Interviewer: A tyrosine on a helix marks this site on a YdhG-like domain-containing protein from Bacteroidota. Our binder is a nanobody, numbered sequentially rather than by an antibody scheme.

Target: MTSDKDIITFLSSYSEKVTADALLLRKLLFAHLPDIQEQIDLPAKMIGYCYGQKYAELICMLIPSKKGLKLSFNRGSSLPDPDKLLQGTGKISRYVEIEGENEINSPQLKRLLAAALEAYRALK

Starting nanobody: QLQLVESGGGLVQAGGSLRLSCTASGSTFGMGWFRQGPGKEREFVAYIRSFDGGTYYADSVKGRFTISRDNAKNTLYLQMNSLKSEDTAVYYCAARSDERIFELVWGKGTRVTVSS

In silico complex, binder last:
């Protein structure tokens, strides 16, 4: 189980803005993904949010960088996205570029998280 | 069971180049290279995420090493340029299977020796 200390340590090499946005996004993910598990992947420099250890059980990934923050969805190409938040050209994965707290707190992002959870549950 | 086979290690002069390969027996969530120098602990070198192609490097190799993957051949590469004596190590391929995405599976390693 990942601790808050482990998260703070992982984020410590990023800017204050990226860190603040990541922590806020983390709170949103826990609030909208019931019983979700959190796993830091140090080599991949990301935090996974998952219901199990298989790729199919990974809901999304929080990916900080020196320039910003992405929230990636491993099956993003098949998610309903009426608000057009999803970007990327991968075969099945898509991401949201997180620009700040207004986007994190938006109803649009909450709807996307709900769609991702529903898509996961429908495959079970 | 995911299996990883490295190749391409050897003896090279400082300033030279070497290319390592690692072939995976199955699908991977991501792959990377680690190394262990004489009397040192295993350390991260480079990683590539399979799903979006994102790459990450240890500061000590940035600008000199390039990680890449040929998805058709299920093969990971590490191009090592401008080699230094400090790069002498056993280089290990590591990967995450789709069945346990947060656990690394390790290859047997390939030795790189950089002489001055």
């Amino acid at each position: 189980m990942t601790s808050d200390k482990d998260i703070i340590t992982f984020l410590s090499s990023y800017s204050e803005k990226v860190t603040a946005d990541a922590l806020l996004l983390r709170k949103l993910l826990f609030a909208h993904l019931p019983d979700i598990q959190e796993q830091i992947d140090l080599p991949a420099k990301m935090i996974g949010y998952c219901y199990g250890q298989k790729y199919a059980e990974l809901i999304c990934m929080l990916i900080p960088s020196k320039k910003g923050l992405k929230l990636s969805f491993n099956r993003g190409s098949s998610l309903p996205d009426p608000d057009k938040l999803l970007q990327g050209t991968g075969k099945i994965s898509r991401y949201v570029e997180i620009e700040g707290e207004n986007e994190i707190n938006s109803p649009q992002l909450k709807r996307l998280l709900a769609a991702a959870l529903e898509a996961y549950r429908a495959l079970k | 069971q995911l299996q990883l086979v490295e190749s391409g290690g050897g003896l090279v002069q400082a300033g030279g180049s070497l290319r390592l390969s690692c072939t995976a027996s199955g699908s991977t969530f991501g792959m990377g290279w680690f190394r262990q120098g004489p009397g040192k602990e295993r350390e991260f070198v480079a990683y590539i995420r399979s799903f979006d192609g994102g790459t990450y490097y240890a500061d000590s190799v940035k600008g000199r090493f390039t990680i890449s993957r040929d998805n058709a051949k299920n093969t990971l590469y590490l191009q090592m340029n401008s080699l230094k004596s400090e790069d002498t190590a056993v280089y290990y391929c590591a990967a995450r299977s789709d069945e346990r995405i947060f656990e690394l599976v390790w290859g047997k390693g390939t030795r790189v020796t950089v002489s001055s």

How do they meet?

Designer: Every structure and outcome here comes from computation, not measurement. That tyrosine, target Y55, touches binder F29, D98 and I101. Binder F44, Y47, R49, F51 and Y56 cover the target's P43 to M46 stretch. Binder R96 forms a salt bridge with target D41, and binder F102 rests on target Q39, G48 and C50.

Interviewer: Does Y47F/E99Y/R100V send predicted binding up, down or flat?

Designer: Down. Binder Y47 lies against target P43 and A44, while E99 and R100 only graze the target. The variant has no reliable pose, so the cause is unclear, and the start remains the working design.

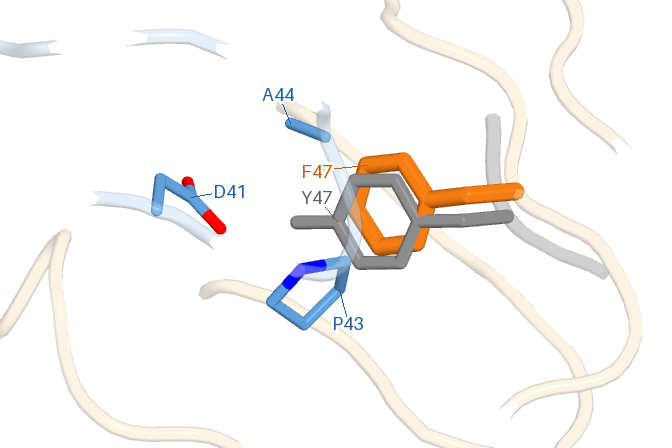
Y47F near target D41, P43 and A44, with the old side chain gray, the new one orange and target residues blue. Here and below, any dashes link polar atoms that lie close in one sampled model; the text follows the consensus of the predictions, so the two can differ.

Interviewer: Is F29R/Y47W predicted to harm or help the complex?

Designer: Help, and it becomes the working design. Binder R29 keeps target Y55 but loses M46, L58 and M61, while binder R49 picks up M46. W47 still covers target P43 and A44, perhaps better with its broader ring, though neither substitution is isolated.

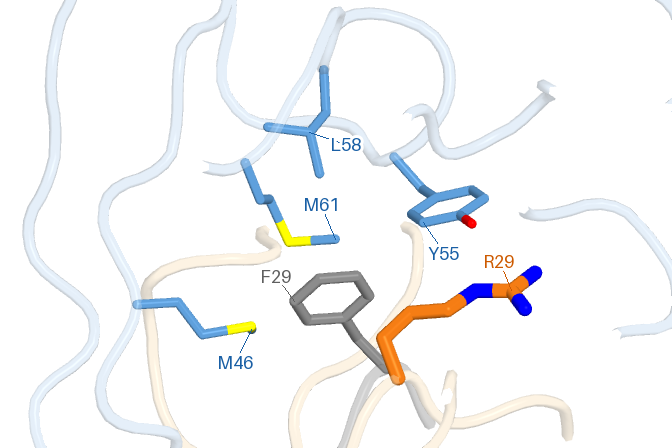
F29R near target M46, Y55, L58 and M61.

Interviewer: Classify Y56W/R100K/I101T for predicted affinity: enhancing, neutral or detrimental?

Designer: Detrimental. Binder W56 and T101 add hydrogen bonds to the target backbone, and K100 stays peripheral. But position 101 stops packing against target K54 and Y55, and binder D98 loses its backbone hydrogen bond and packing with Y55. Those losses may outweigh the gains.

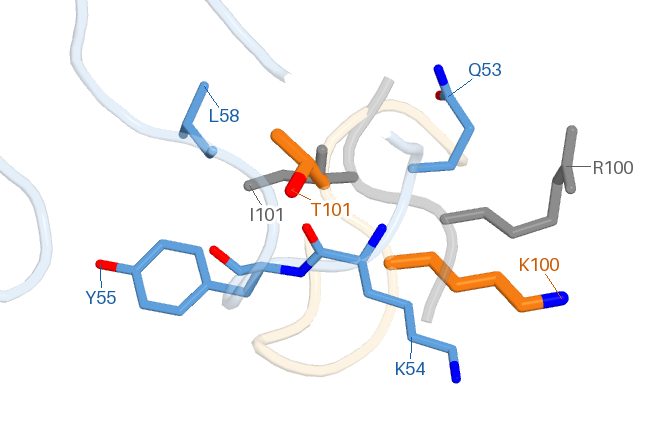
I101T and R100K near target Q53, K54, Y55 and L58.

Interviewer: True or false: R49K/F102Y is expected to favor binding over the working design.

Designer: False; it strongly disfavors predicted binding, leaving no dependable pose. Binder R49 hydrogen-bonds to target A44's backbone, which the shorter lysine may fail to do. Tyrosine's added hydroxyl might also fit poorly near target C50.

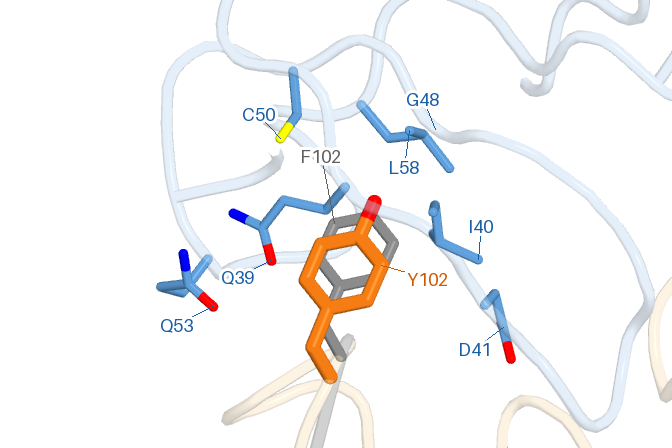
F102Y near target Q39, D41, G48 and C50.

Interviewer: Up, down or flat for computed binding with D98L/R100G?

Designer: Sharply down, with no trustworthy placement. Binder D98 pairs backbones with target Y55, while R100 just brushes target Q53. Glycine could make this binder loop too flexible, but that is an inference.

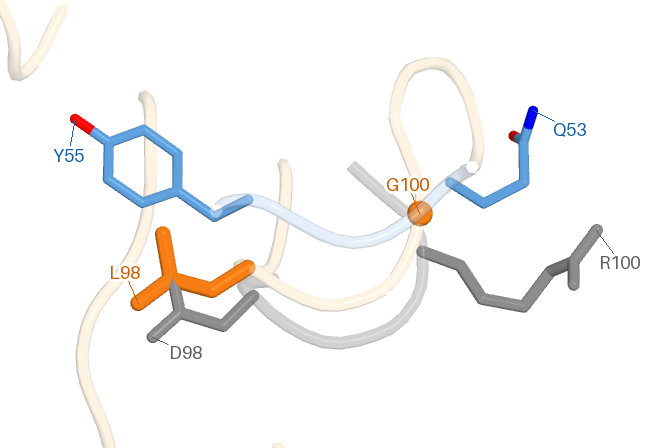
D98L/R100G laid onto the earlier design's pose, near target Q53 and Y55.

Interviewer: Is R29N/R100K harmful or helpful to the modelled complex?

Designer: Harmful. Binder N29 still touches target Y55, and K100 skims target Q53 as arginine does. The contacts don't explain the decline.

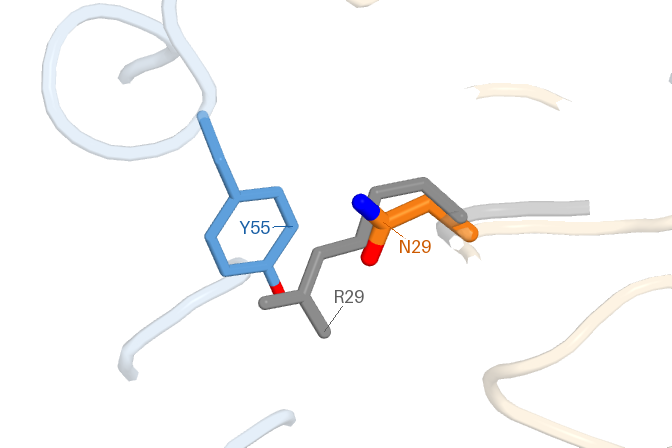
R29N beside target Y55.

Interviewer: How would you classify F51N/F102G for expected affinity?

Designer: Severely detrimental. In the working design, binder F51 meets target I63 and S72, and F102 covers target Q39, G48 and C50. Removing both rings probably costs too much nonpolar surface, and no clear pose emerges.

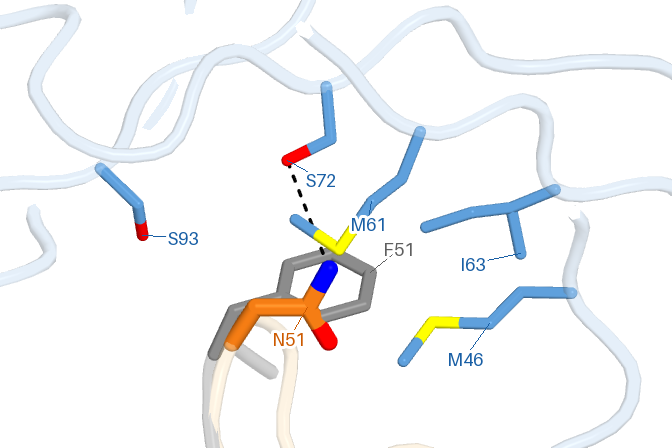
F51N near target M46, M61, I63 and S72.

Interviewer: True or false: R29M/D98L/R100E favors predicted binding.

Designer: True, and all three substitutions join the working design. Binder M29 reaches target L58 as well as Y55, plausibly suiting that nonpolar patch. L98 keeps the backbone hydrogen bond to Y55, which needs no particular side-chain group, and E100 stays marginal. None earns sole credit, but leucine's presence here casts suspicion on the glycine in D98L/R100G.

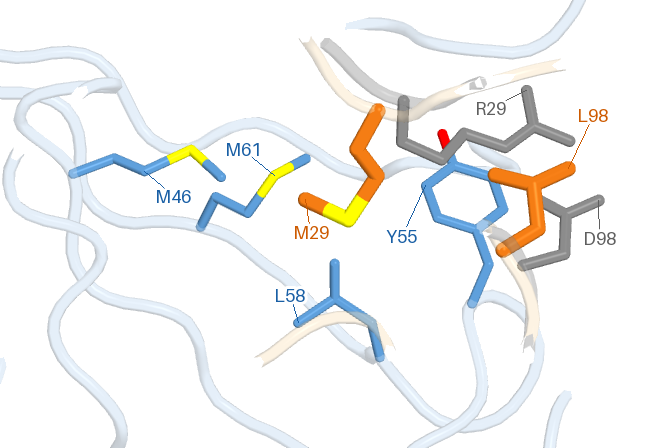
D98L and R29M near target M46, Y55, L58 and M61.

Interviewer: With F51M/I101L, is predicted binding up, down or flat?

Designer: Far down, without a credible pose. Binder F51 now sits on target M46, M61 and I63, and I101 lies against target Q53, K54, Y55 and L58. Both substitutions stay hydrophobic, so shape may matter at one position or both.

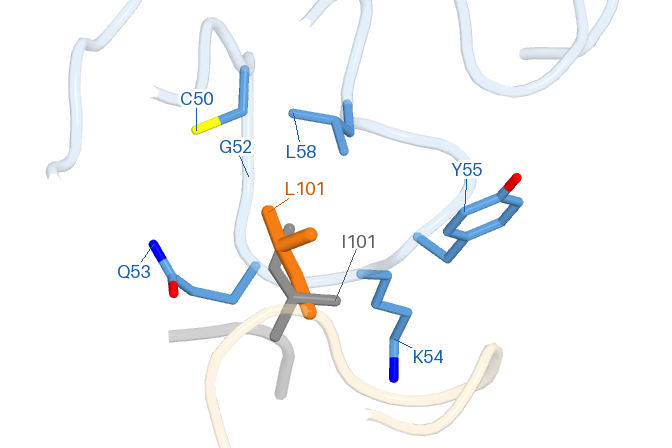
I101L near target Q53, K54, Y55 and L58.

Interviewer: Should we expect Y56D/L98P to harm or help?

Designer: Harm, greatly. Binder D56 gains a salt bridge with target K45 but leaves A44. P98 keeps the backbone hydrogen bond to target Y55 without packing against it, and binder M29 loses target L58. The new charge pair apparently cannot repay the lost packing.

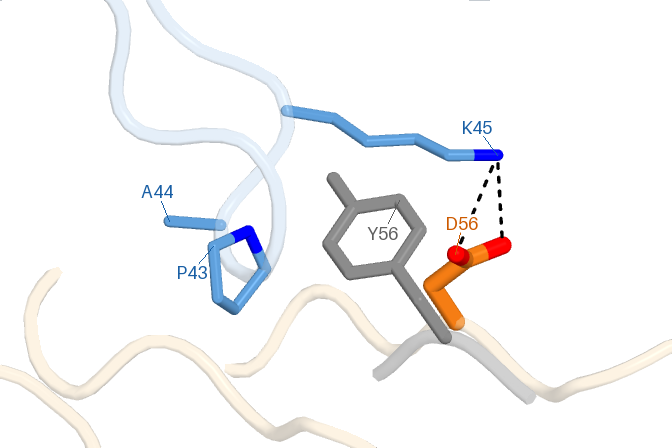
Y56D near target P43, A44 and K45.

Interviewer: Is R49Y/F102W enhancing, neutral or detrimental for computed affinity?

Designer: Highly detrimental, and the variant cannot be placed reliably. Tyrosine may miss binder R49's hydrogen bond to target A44, and tryptophan may be too bulky beside target Q39 and C50.

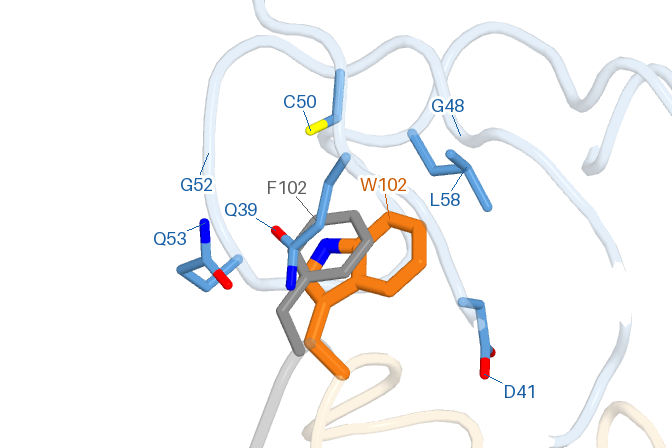
F102W near target Q39, D41, G48 and C50.

Interviewer: True or false: the predictions favor binding with W47V/R96H/I101Q.

Designer: False; they heavily disfavor it, and the pose is uncertain. Valine offers target P43 and A44 less surface, histidine is unlikely to keep the salt bridge to target D41, and glutamine brings polarity toward target L58. Any could contribute.

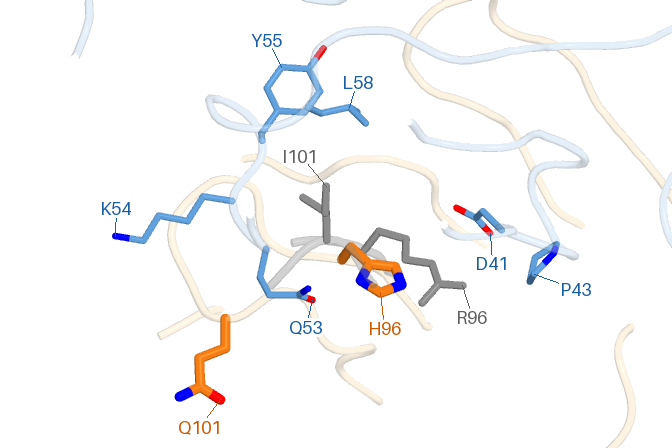
I101Q and R96H laid onto the earlier design's pose, near target D41, Q53, Y55 and L58.

Interviewer: Which way does F51T/F102L move modelled binding, if at all?

Designer: Steeply down, with no settled pose. Smaller side chains replace the binder's rings against target M46, M61 and I63 and against Q39 and C50, probably covering those strands less well.

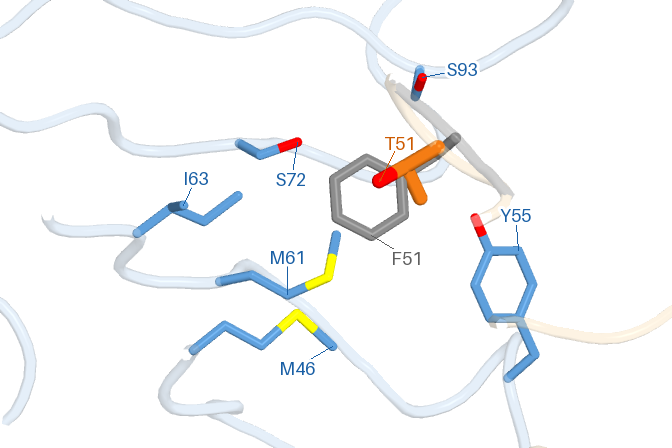
F51T laid onto the earlier design's pose, near target M46, M61 and I63.

Interviewer: Is Y56N/I101L predicted to be harmful or helpful?

Designer: Neither; roughly neutral, so the working design stays. Binder N56 trades contact with target A44 for a hydrogen bond to P43's backbone, and L101 keeps isoleucine's contacts. That suggests F51M is the main liability in the F51M/I101L trial.

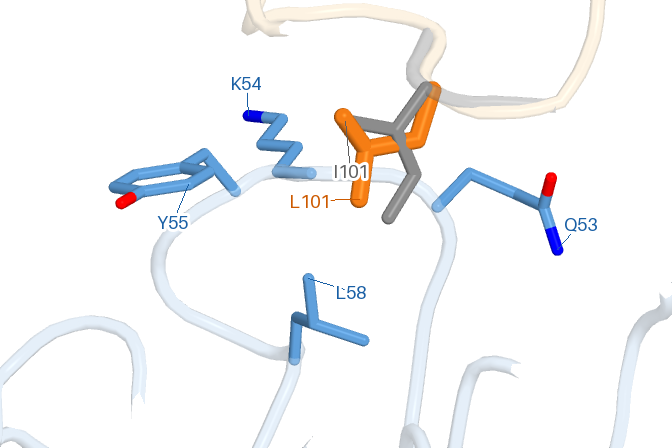
I101L beside target Q53, K54, Y55 and L58.

Interviewer: Classify the effect of E100D/F102E on predicted affinity.

Designer: Strongly detrimental, with no convincing pose. Binder E100 hardly reaches target Q53, so shortening it seems the lesser change. The likelier cause is a charge replacing the ring against target Q39 and C50.

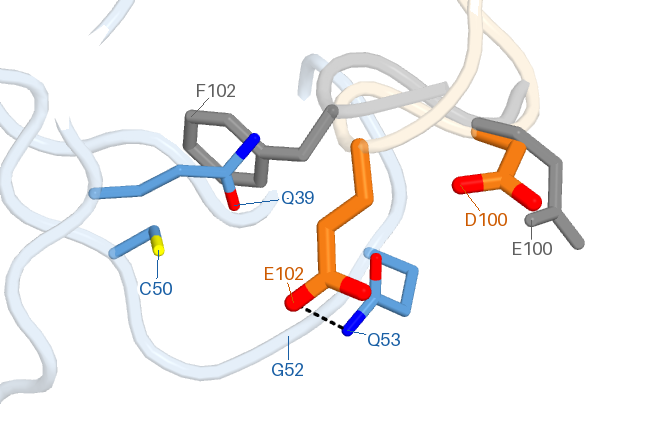
F102E and E100D near target Q39, C50 and Q53.

Interviewer: True or false: R49L/F102Q favors computed binding.

Designer: False; it falls a long way, and the placement is unresolved. Leucine's side chain cannot hydrogen-bond to target A44, and glutamine lacks a ring to lay against target C50. Either could be responsible.

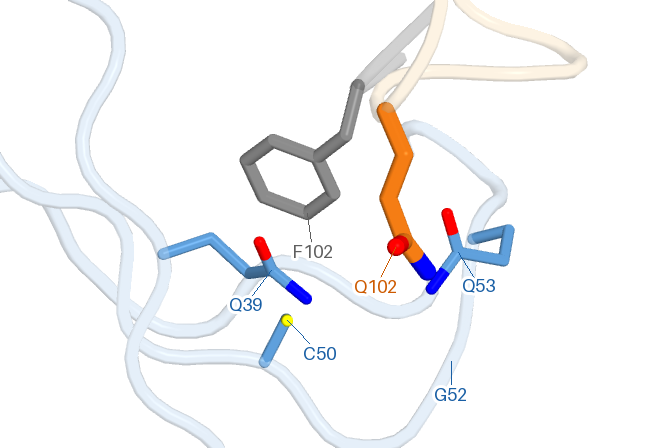
F102Q laid onto the earlier design's pose, near target Q39 and C50.

Interviewer: Up, down or flat for expected binding with W47V/F51M/R96E?

Designer: Far down, with no reliable pose. The binder loses aromatic rings at 47 and 51, and glutamate at 96 would presumably repel target D41 where arginine attracts it.

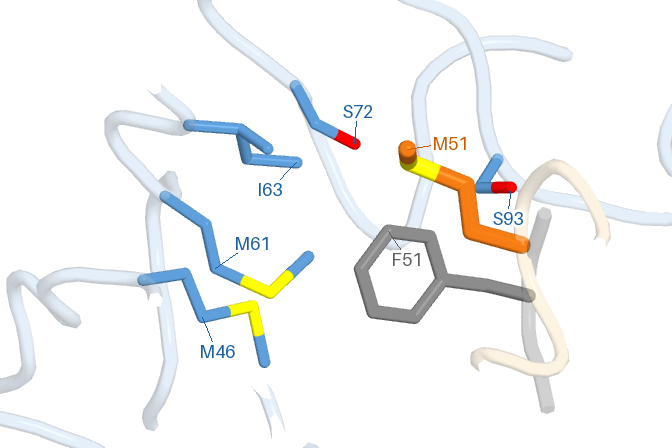
F51M near target M46, M61 and I63.

Interviewer: Does R49I/D52S harm or help the predicted complex?

Designer: It harms it badly. Binder I49 touches target A44 and M46 but lacks arginine's hydrogen bond. Target I63 loses binder positions 49 and 51, along with its faint contact at 52. The missing bond is a plausible cause, though not an isolated one.

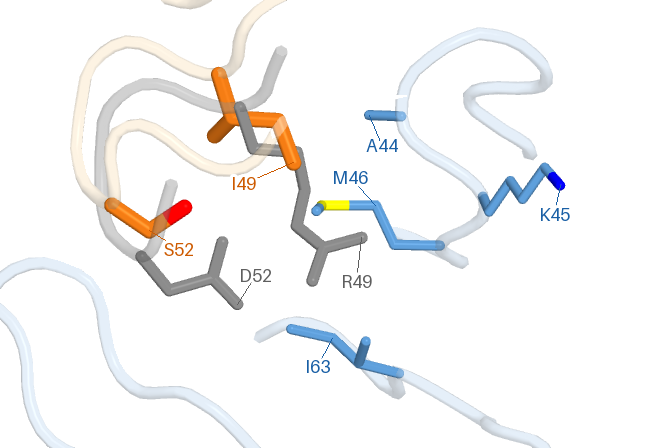
R49I/D52S near target A44, M46 and I63.

Interviewer: Is W47Y/R49K enhancing, neutral or detrimental for modelled affinity?

Designer: Very detrimental, and no dependable pose appears. Tyrosine at binder 47 covers target P43 and A44 in the starting design, so suspicion falls on lysine. Positive charge alone seems insufficient at 49.

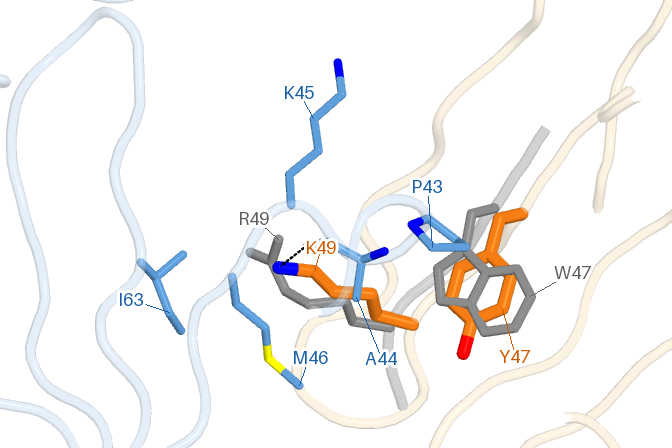
R49K and W47Y near target P43, A44, M46 and I63.

Interviewer: Which design is best overall?

Designer: The one carrying F29M/Y47W/D98L/R100E. Its predicted binding is far better than the start's, with moderate confidence in the modelled interface.

Final nanobody: QLQLVESGGGLVQAGGSLRLSCTASGSTMGMGWFRQGPGKEREFVAWIRSFDGGTYYADSVKGRFTISRDNAKNTLYLQMNSLKSEDTAVYYCAARSLEEIFELVWGKGTRVTVSS

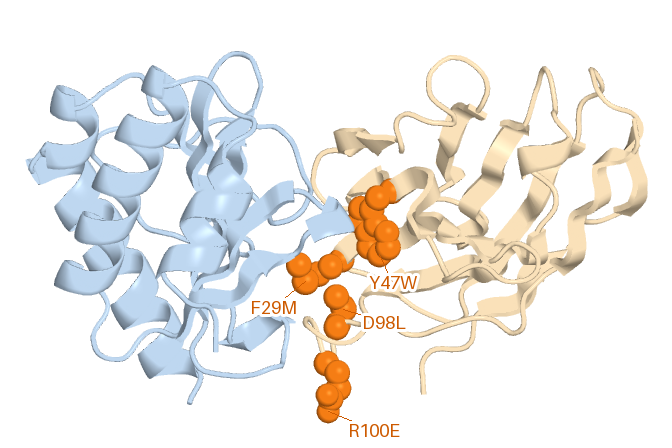
The whole final complex, with the target pale blue, the binder pale orange and side chains that differ from the start as orange spheres.

Interviewer: What does this target want from a binder?

Designer: The predictions favor phenylalanine at binder 51, against target M46, M61 and I63, and at 102, against target Q39 and C50. They favor arginine at binder 49, bonding to target A44's backbone, and at 96, pairing with target D41. Every trial replacing any of these fares far worse, though always with other substitutions alongside.

Around target Y55 and L58, they favor nonpolar side chains at binder 29, 98 and 101, with backbone hydrogen bonds from 98 to target Y55 and from 101 to target Q53. Tryptophan at binder 47 appears to suit target P43 and A44. There is some latitude at binder 56 and 101, where asparagine and leucine together are roughly neutral.

They argue against trading packing for extra polar contacts, putting glycine or proline into the binder loop beside target Y55, and assuming that a similar residue, such as lysine for arginine, will do the same job.